Designing a minibinder for a Catellatospora ATPase domain

The target, a histidine kinase/HSP90-like ATPase domain-containing protein from Catellatospora: MLTKPFVPPPSGVPVLVFDAAGDLGRVRTFVCECAQSVGLSAERLPALRVAISEIATNVLRHTSEGGAVRVWSENGALISEVTDTGTFEPPGCCTESPGGWGLGIVEEVCDRVDLYSRPGVNVWRLVLDLNASAVDA

The starting binder, 65 residues long: SEEANAKLLRMLMPRNKELEDRYERKVREGSSKEEVDFELALVKNVIQLMKEVIPLIEESIKANQ

This is the structural model for those sequences.
């Protein structure tokens, strides 16, 4: 059975590489600035800061090589894509709790969270609708 | 909205304690310096994240007054 990778990001989208816990603040700033430039509501920025921080932290727990974040908009949504090339370990395997505590908050605050994974490639996509309000998240 | 902000805070506040507990466990278990330093950096990161998020939520609340 074949895996179904995402359609690649558009060419020329903003990208930031990170490989240390000290980079996490820069990652949050980068993603939020890109989000604002494409019109994400300021009300969604706290949620986005939390979600991207959790996913980037997950990457750093699973690989010393770090990863990359790409941000763009399509079809009325903000897409934040986090990729790494490490050996994937399922989210939550670092705790006794199924599903992992960091992933739970990400799923609660994003409109959609998608993962594509195969040996040597892990791709997360966090989706926030540009017209959605934080009211009912 | 205040309900969405309250939910975010309720989910985020326990994360600080979870990371502090993990750091303390690594120290207690005698984990390597590298592992301990990484966990401490994550605790510092969550503190910084809270410093970024809380003022944004407070500003949103004041804007509705």
């Amino acid at each position: 059975m074949l895996t179904k990778p995402f359609v690649p990001p558009p060419s020329g989208v903003p990208v930031l590489v990170f490989d240390a816990a000290g980079d996490l603040g820069r990652v949050r700033t980068f993603v939020c600035e890109c989000a604002q430039s494409v019109g994400l509501s300021a009300e969604r920025l706290p949620a986005l800061r939390v979600a991207i921080s959790e996913i980037a932290t997950n990457v750093l727990r699973h690989t010393s090589e770090g990863g990359a974040v790409r941000v763009w908009s399509e079809n009325g949504a903000l897409i934040s894509e986090v990729t790494d090339t490490g050996t994937f370990e399922p989210p939550g395997c670092c705790t006794e709790s199924p599903g992992g505590w960091g992933l739970g908050i990400v799923e609660e605050v994003c409109d959609r969270v998608d993962l594509y994974s195969r040996p040597g490639v892990n791709v997360w996509r966090l989706v926030l609708d540009l017209n959605a309000s934080a009211v009912d998240a | 909205s205040e309900e969405a902000n309250a939910k975010l805070l309720r989910m985020l506040m326990p994360r600080n304690k979870e990371l502090e507990d993990r750091y303390e466990r690594k120290v207690r278990e005698g984990s390597s310096k590298e592992e301990v330093d990484f966990e401490l950096a994550l605790v510092k990161n969550v503190i910084q994240l809270m410093k970024e998020v809380i003022p944004l939520i407070e500003e949103s609340i004041k804007a509705n007054q």

The site is largely helical. The target offers nonpolar surface at Leu24, Pro46, Val50, Leu60 and Ile105, basic groups at Arg28, Arg49 and Arg61, and acidic groups at Glu54 and Glu108. The binder's first helix faces these glutamates, while its second runs past the arginines. All structures and binding outcomes here are computed, with no experimental measurement behind them. Each round makes replacements in the best binder so far, the incumbent.

1. Think of R22D/L49Q as a predicted downgrade to binding. Binder Asp22 removes a positive charge near target Arg61, but also loses that contact. Binder Gln49 still lies against target Arg28 and hydrogen-bonds to Ser53, while giving up leucine's packing on Arg49 and Val50. Lost packing may outweigh the polar gains, and the starting design stays.

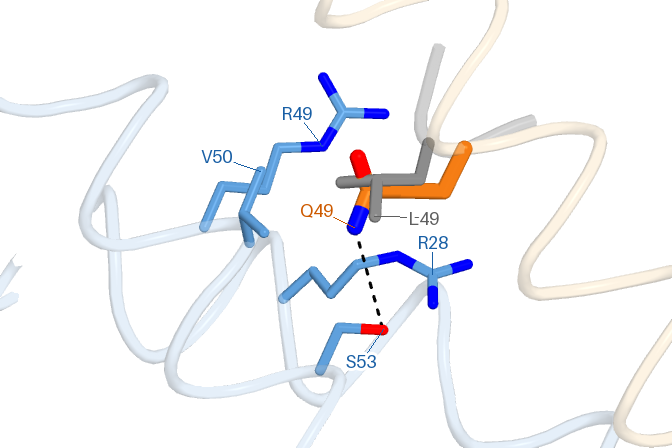
L49Q beside target Arg28, Arg49, Val50 and Ser53, with the old side chain gray, the new one orange and target residues blue. Each close-up shows one of several predicted models, with close polar atoms joined by dashes; the discussion ignores those that don't recur across predictions.

2. With E18L/A41Y/E52D/L56F, binding is expected to fall far below the incumbent's. The model cannot place this binder reliably, so its new contacts are unknown. Binder Glu52 forms salt bridges with target Arg28 and Arg49 in the incumbent, and a shorter aspartate might miss them, but any of the replacements could be responsible.

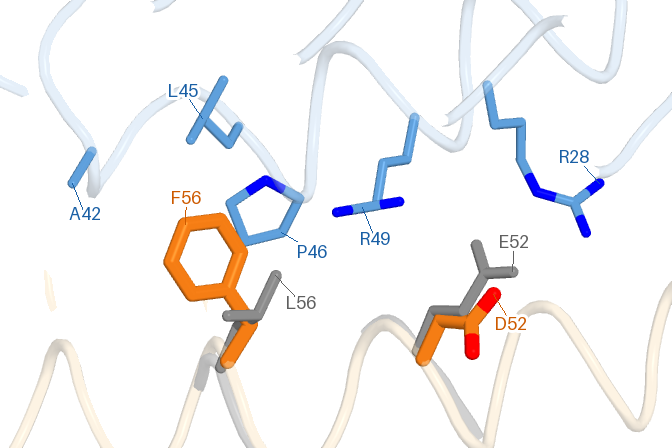
L56F and E52D near target Arg28, Leu45, Pro46 and Arg49.

3. For the N45D variant, the modelled interface binds better. Binder Asn45 hydrogen-bonds to target Arg28 and Ser53; aspartate exchanges these bonds for a salt bridge with Arg28 and still rests on Leu24. Adding a complementary charge with almost no change of shape probably explains the gain. This variant becomes the incumbent.

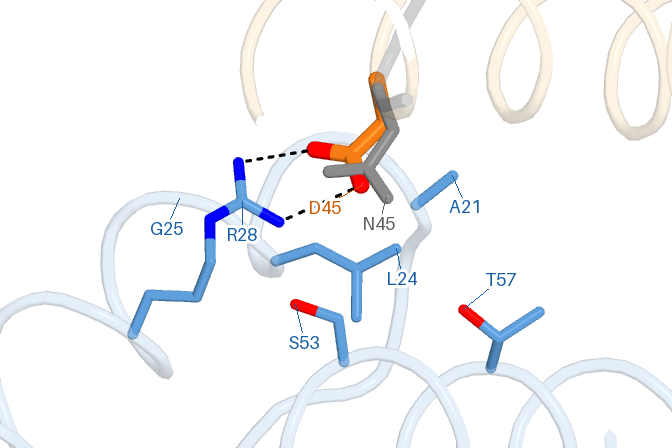
N45D among target Leu24, Arg28, Ser53 and Thr57.

4. Introduce E18K/L49M and what you get is a predicted improvement in binding. Binder position 18 has no lasting target contact before or after. Binder Met49 keeps the packing on target Arg28 and Val50 but leaves Arg49. Flexible methionine may fit this spot better, though the charge reversal at 18 could also contribute. Both replacements carry forward.

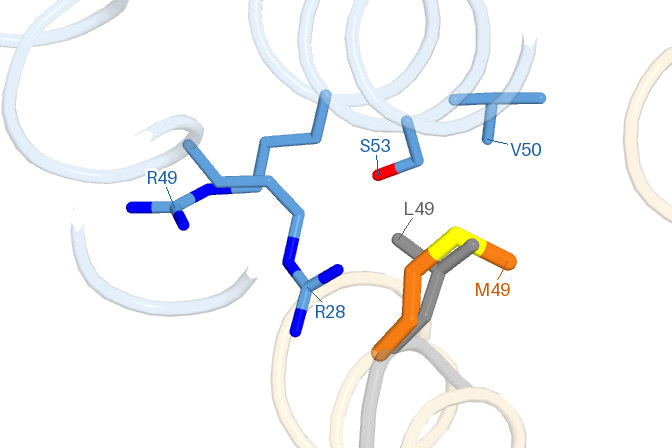
L49M beside target Arg28, Arg49, Val50 and Ser53.

5. Computed binding after S60V remains comparable. Serine and valine at this position in the binder's second helix both rest against target Glu43, and a carboxylate presumably offers little reward for added hydrophobicity. The incumbent keeps serine.

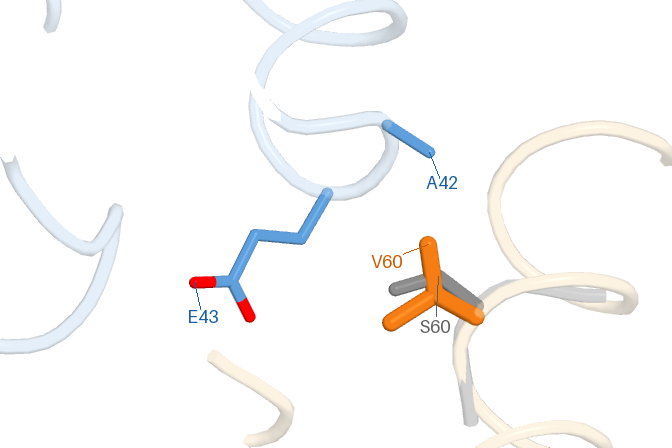
S60V next to target Ala42 and Glu43.

6. The predicted affinity conferred by K18R/L19M/P55E/L56D exceeds that of the incumbent. Binder Asp56 retains leucine's contacts with target Pro46 and Arg49, reaches Leu45 and adds a salt bridge to Arg49. Binder Met19 only grazes the target, and positions 18 and 55 make no sustained contact, although removing proline may steady the second helix. The salt bridge is an attractive but unisolated explanation. All four replacements are adopted.

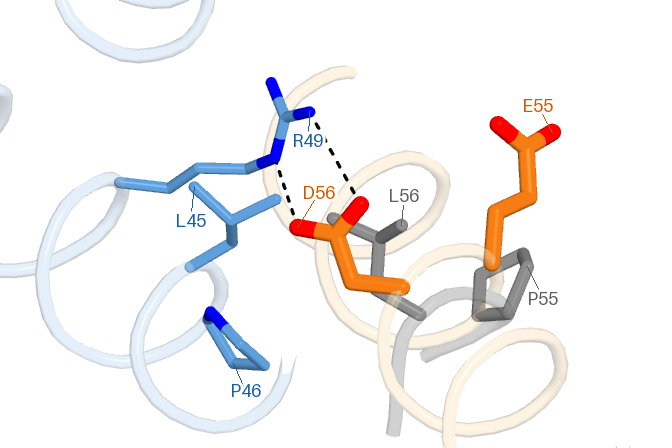
L56D and P55E near target Leu45, Pro46 and Arg49.

7. Think of R15K as a downgrade to modelled binding. In the binder's first helix, Arg15 both packs against target Glu54 and forms a salt bridge with it. Lysine keeps only the bridge, suggesting that arginine's broad guanidinium group supplies something beyond charge. Arginine stays.

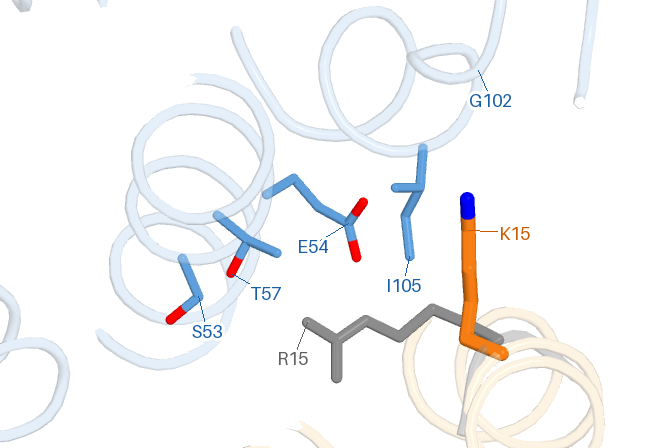
R15K near target Glu54, Thr57 and Ile105.

8. With L8I/L12I/F38Y/N64Y, binding is expected to decrease relative to the incumbent. Binder Ile8 trades target Val50 for Ala47 and Val109, while Ile12 stays on Val50. Binder Tyr38 exchanges packing on target Ala21, Leu60 and Arg61 for a hydrogen bond to the Leu60 backbone, and Tyr64 loses the hydrogen bond to target Glu43. Several losses could contribute, and nothing is kept.

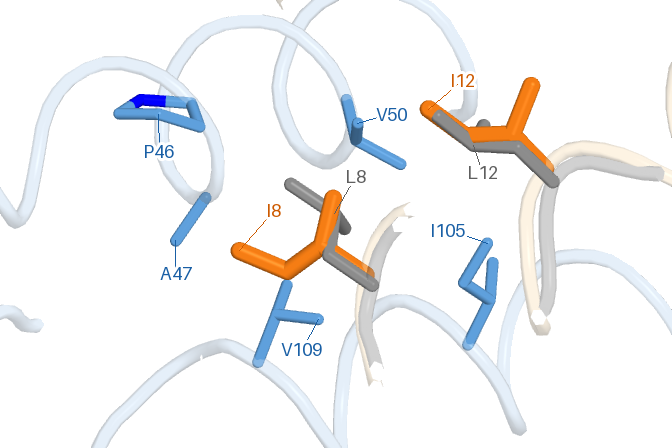
L8I and L12I facing target Pro46, Ala47, Val50 and Val109.

9. For the L8V/L12Y variant, the interface is predicted to bind much worse. Both binder leucines cover target Val50 in the incumbent. The shorter Val8 reaches only Pro46, and the bulky Tyr12 merely brushes Val50. Uncovering this nonpolar patch is a plausible cause, so the leucines remain.

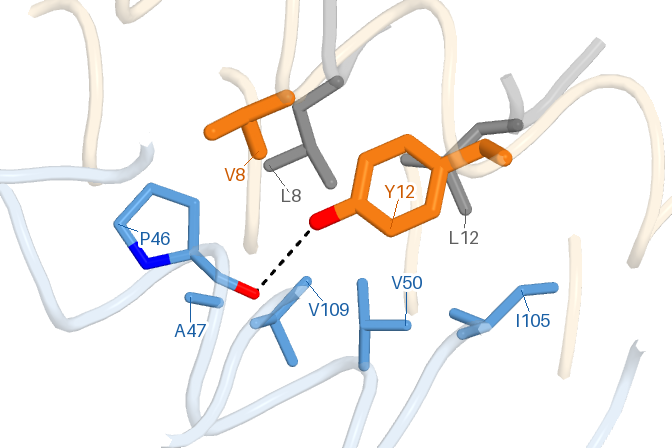
L8V and L12Y facing target Pro46, Val50 and Ile105.

10. Introduce F38Y/V53L and the model gives a decline in binding. Binder Leu53 extends valine's contact with target Arg49 to Pro46 and Val50, yet Tyr38 again swaps its packing for a backbone hydrogen bond to target Leu60. Tyrosine's hydroxyl may pull the ring out of position, though neither round tests it alone. The incumbent stands.

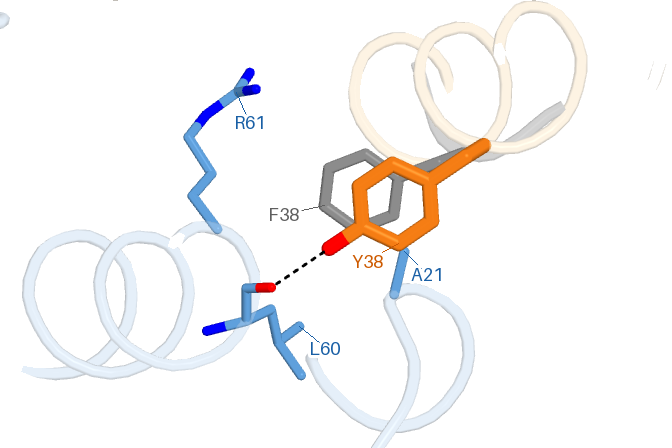
F38Y beside target Ala21, Leu60 and Arg61.

11. Predicted binding after L12K remains comparable. Binder Lys12 leaves target Val50, but forms a salt bridge with Glu54 and packs on Ile105. The new interactions appear to repay the loss, so this position need not be strictly hydrophobic. Leucine is retained.

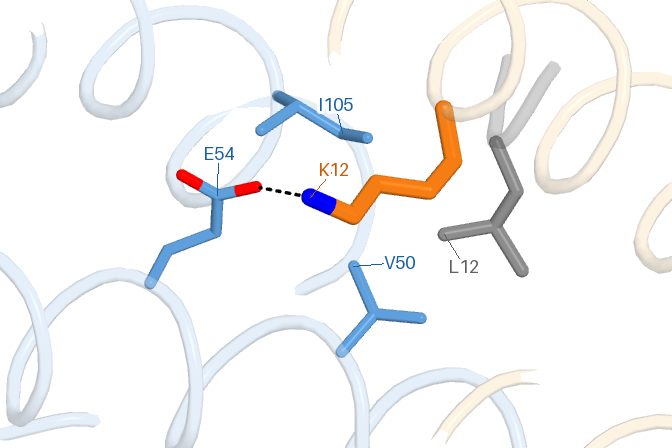
L12K among target Val50, Glu54 and Ile105.

12. The computed affinity conferred by L12A/D56Y trails far behind the incumbent's. Binder Ala12 loses target Val50 and scarcely reaches Ile105. Binder Tyr56 preserves the packing on target Leu45, Pro46 and Arg49, but its salt bridge gives way to a hydrogen bond. Both replacements surrender something, and both are dropped.

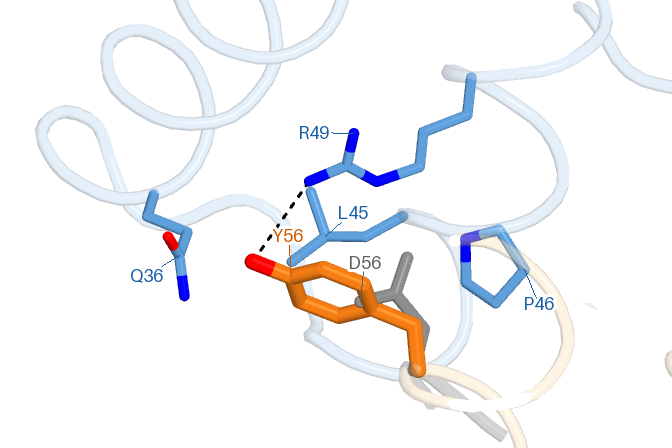
D56Y beside target Leu45, Pro46 and Arg49.

13. Think of A41P as a downgrade to expected binding. Binder Pro41 sits more closely on target Ala21 than alanine does, while binder Phe38 loses that contact. Proline lacks a backbone NH and may distort the second helix, a cost the contacts alone do not show. Alanine stays.

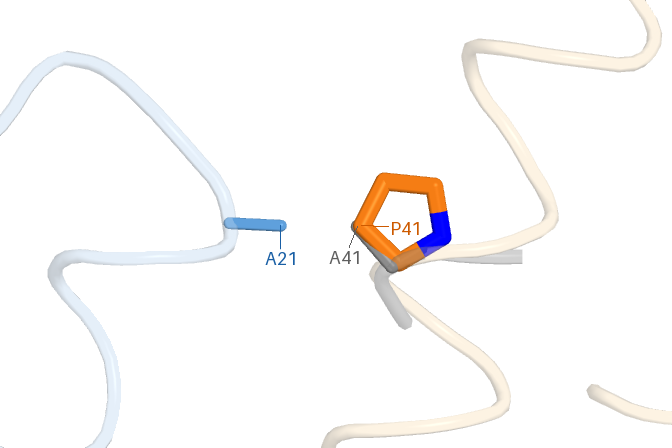
A41P next to target Ala21.

14. With K7Y/R15H/F38M/M49N, binding is expected to decrease. Binder Tyr7 and His15 replace salt bridges to target Glu108 and Glu54 with hydrogen bonds. Binder Met38 loses target Ala21, and Asn49 hydrogen-bonds to target Arg28 but abandons Val50. Weaker charge pairing and reduced nonpolar contact could both matter. The incumbent is unchanged.

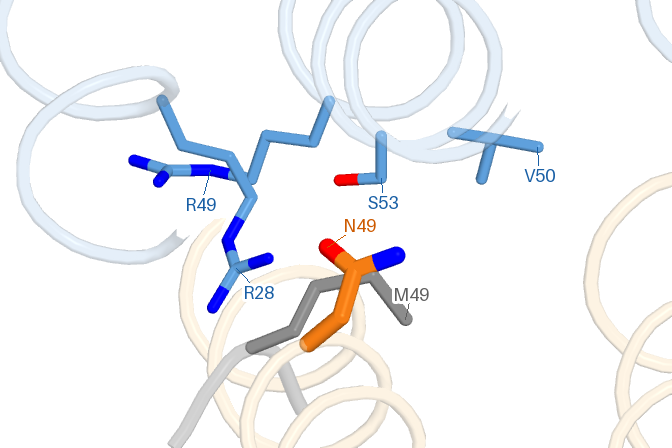
M49N beside target Arg28, Arg49, Val50 and Ser53.

15. For the N5D/K7R/N16L/F38L variant, the modelled interface binds no differently. Binder Asp5 and Leu16 make no persistent contact, and Arg7 preserves the salt bridge to target Glu108. Binder Leu38 loses target Ala21 but holds Leu60 and Arg61, suggesting that an aromatic ring is not essential here. None of these replacements is adopted.

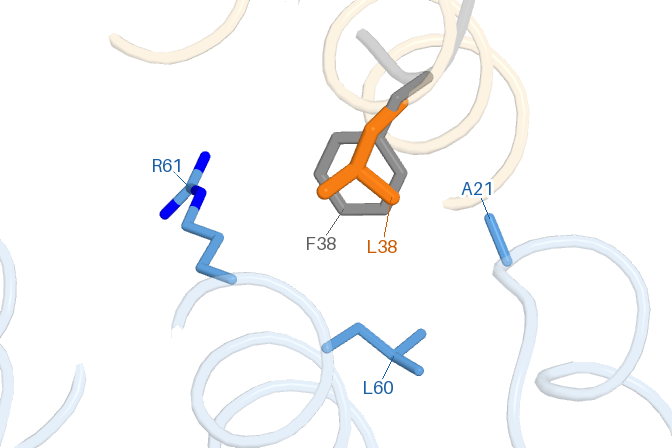
F38L beside target Ala21, Leu60 and Arg61.

16. Introduce L8I/R15K/L42Y/Q48D and what you get is a steep predicted decline in binding. Binder Tyr42 adds contacts with target Leu24 and Arg61, but binder Phe38 loses Ala21 and Leu60, perhaps through crowding. Binder positions 8 and 12 both lose target Val50, while Asp48, like glutamine, only grazes Arg28. R15K, already unfavorable alone, may add to the cost. The set is discarded.

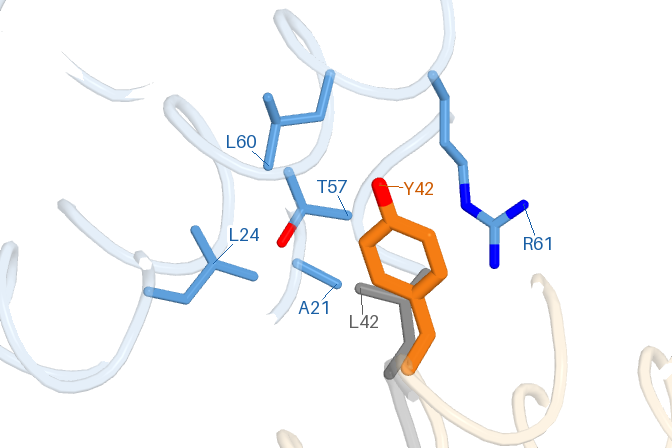
L42Y among target Ala21, Leu24, Thr57, Leu60 and Arg61.

17. Computed binding after L42F remains comparable. Binder Phe42 keeps target Ala21 and Thr57 and adds Leu24, Leu60 and Arg61, while binder Phe38 loses Ala21 and Leu60. The neighbors seem to compete for one surface, so the larger ring mostly redistributes contact. Leucine stays.

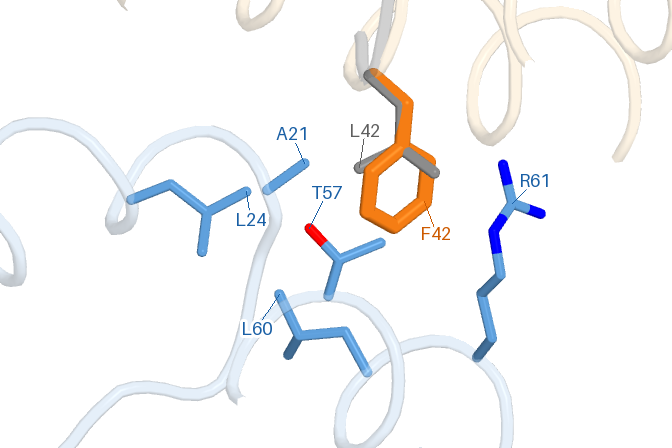
L42F among target Ala21, Leu24, Thr57, Leu60 and Arg61.

18. The predicted affinity conferred by L42R/D56E falls far short of the incumbent's. Binder Glu56 keeps aspartate's packing and its salt bridge to target Arg49. Binder Arg42 loses target Ala21 and brings a positive charge close to Arg61, making repulsion the likelier cause, though it is not tested alone. Neither replacement is kept.

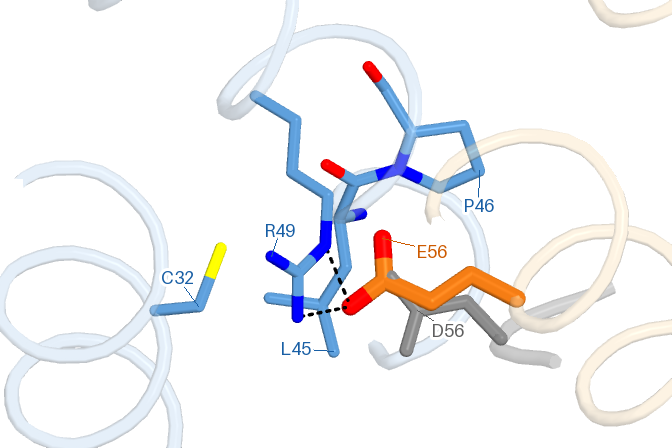
D56E beside target Leu45, Pro46 and Arg49.

19. Think of E39D as neutral for predicted binding. Either acid at binder position 39 forms a salt bridge with target Arg61, whose flexible side chain probably accommodates the difference in length. Glutamate remains.

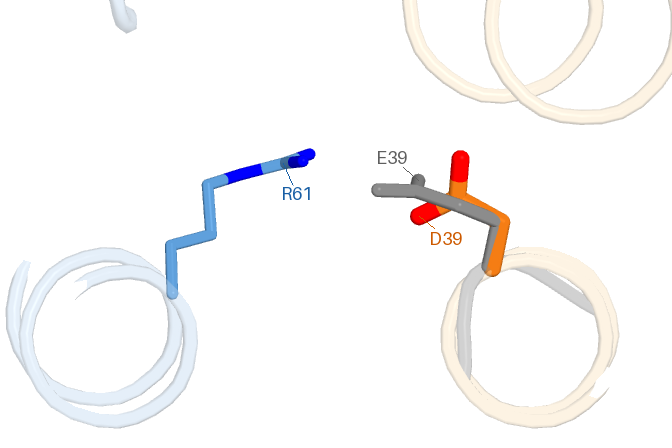
E39D next to target Arg61.

The best design overall comes from round 6. It carries E18R/L19M/N45D/L49M/P55E/L56D, has a confidently modelled interface and is predicted to bind far better than the start.

Its sequence: SEEANAKLLRMLMPRNKRMEDRYERKVREGSSKEEVDFELALVKDVIQMMKEVIEDIEESIKANQ

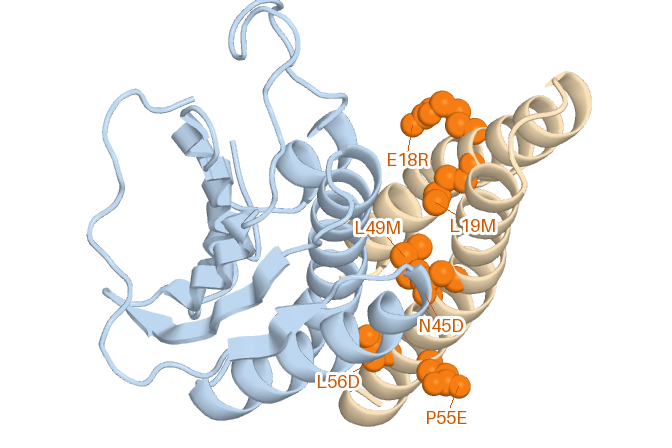
The final complex, with the target pale blue, the binder pale orange and side chains that differ from the start as orange spheres.

The predictions favor a second helix that answers the target's arginines with acids: binder Asp45 for Arg28, Glu52 for Arg28 and Arg49, Asp56 for Arg49, and either acid at 39 for Arg61. Of the gains, only Asp45 is isolated. On the first helix, they favor a basic residue at binder position 7 for target Glu108, and arginine over lysine at 15 for Glu54.

Between these charges, the predictions favor nonpolar packing. Binder Leu8, Leu12 and Met49 cover target Val50, although lysine at 12 can compensate through other contacts. Binder Met11 rests on target Ile105, and Ile57 on Pro46. Phenylalanine or leucine suits binder positions 38 and 42, which share the surface around target Ala21, Thr57 and Leu60.

The models argue against proline at binder position 41. With less certainty, because these replacements come in groups, they also disfavor tyrosine at 38, arginine at 42, polar amides at 49, and shrinking positions 8 or 12.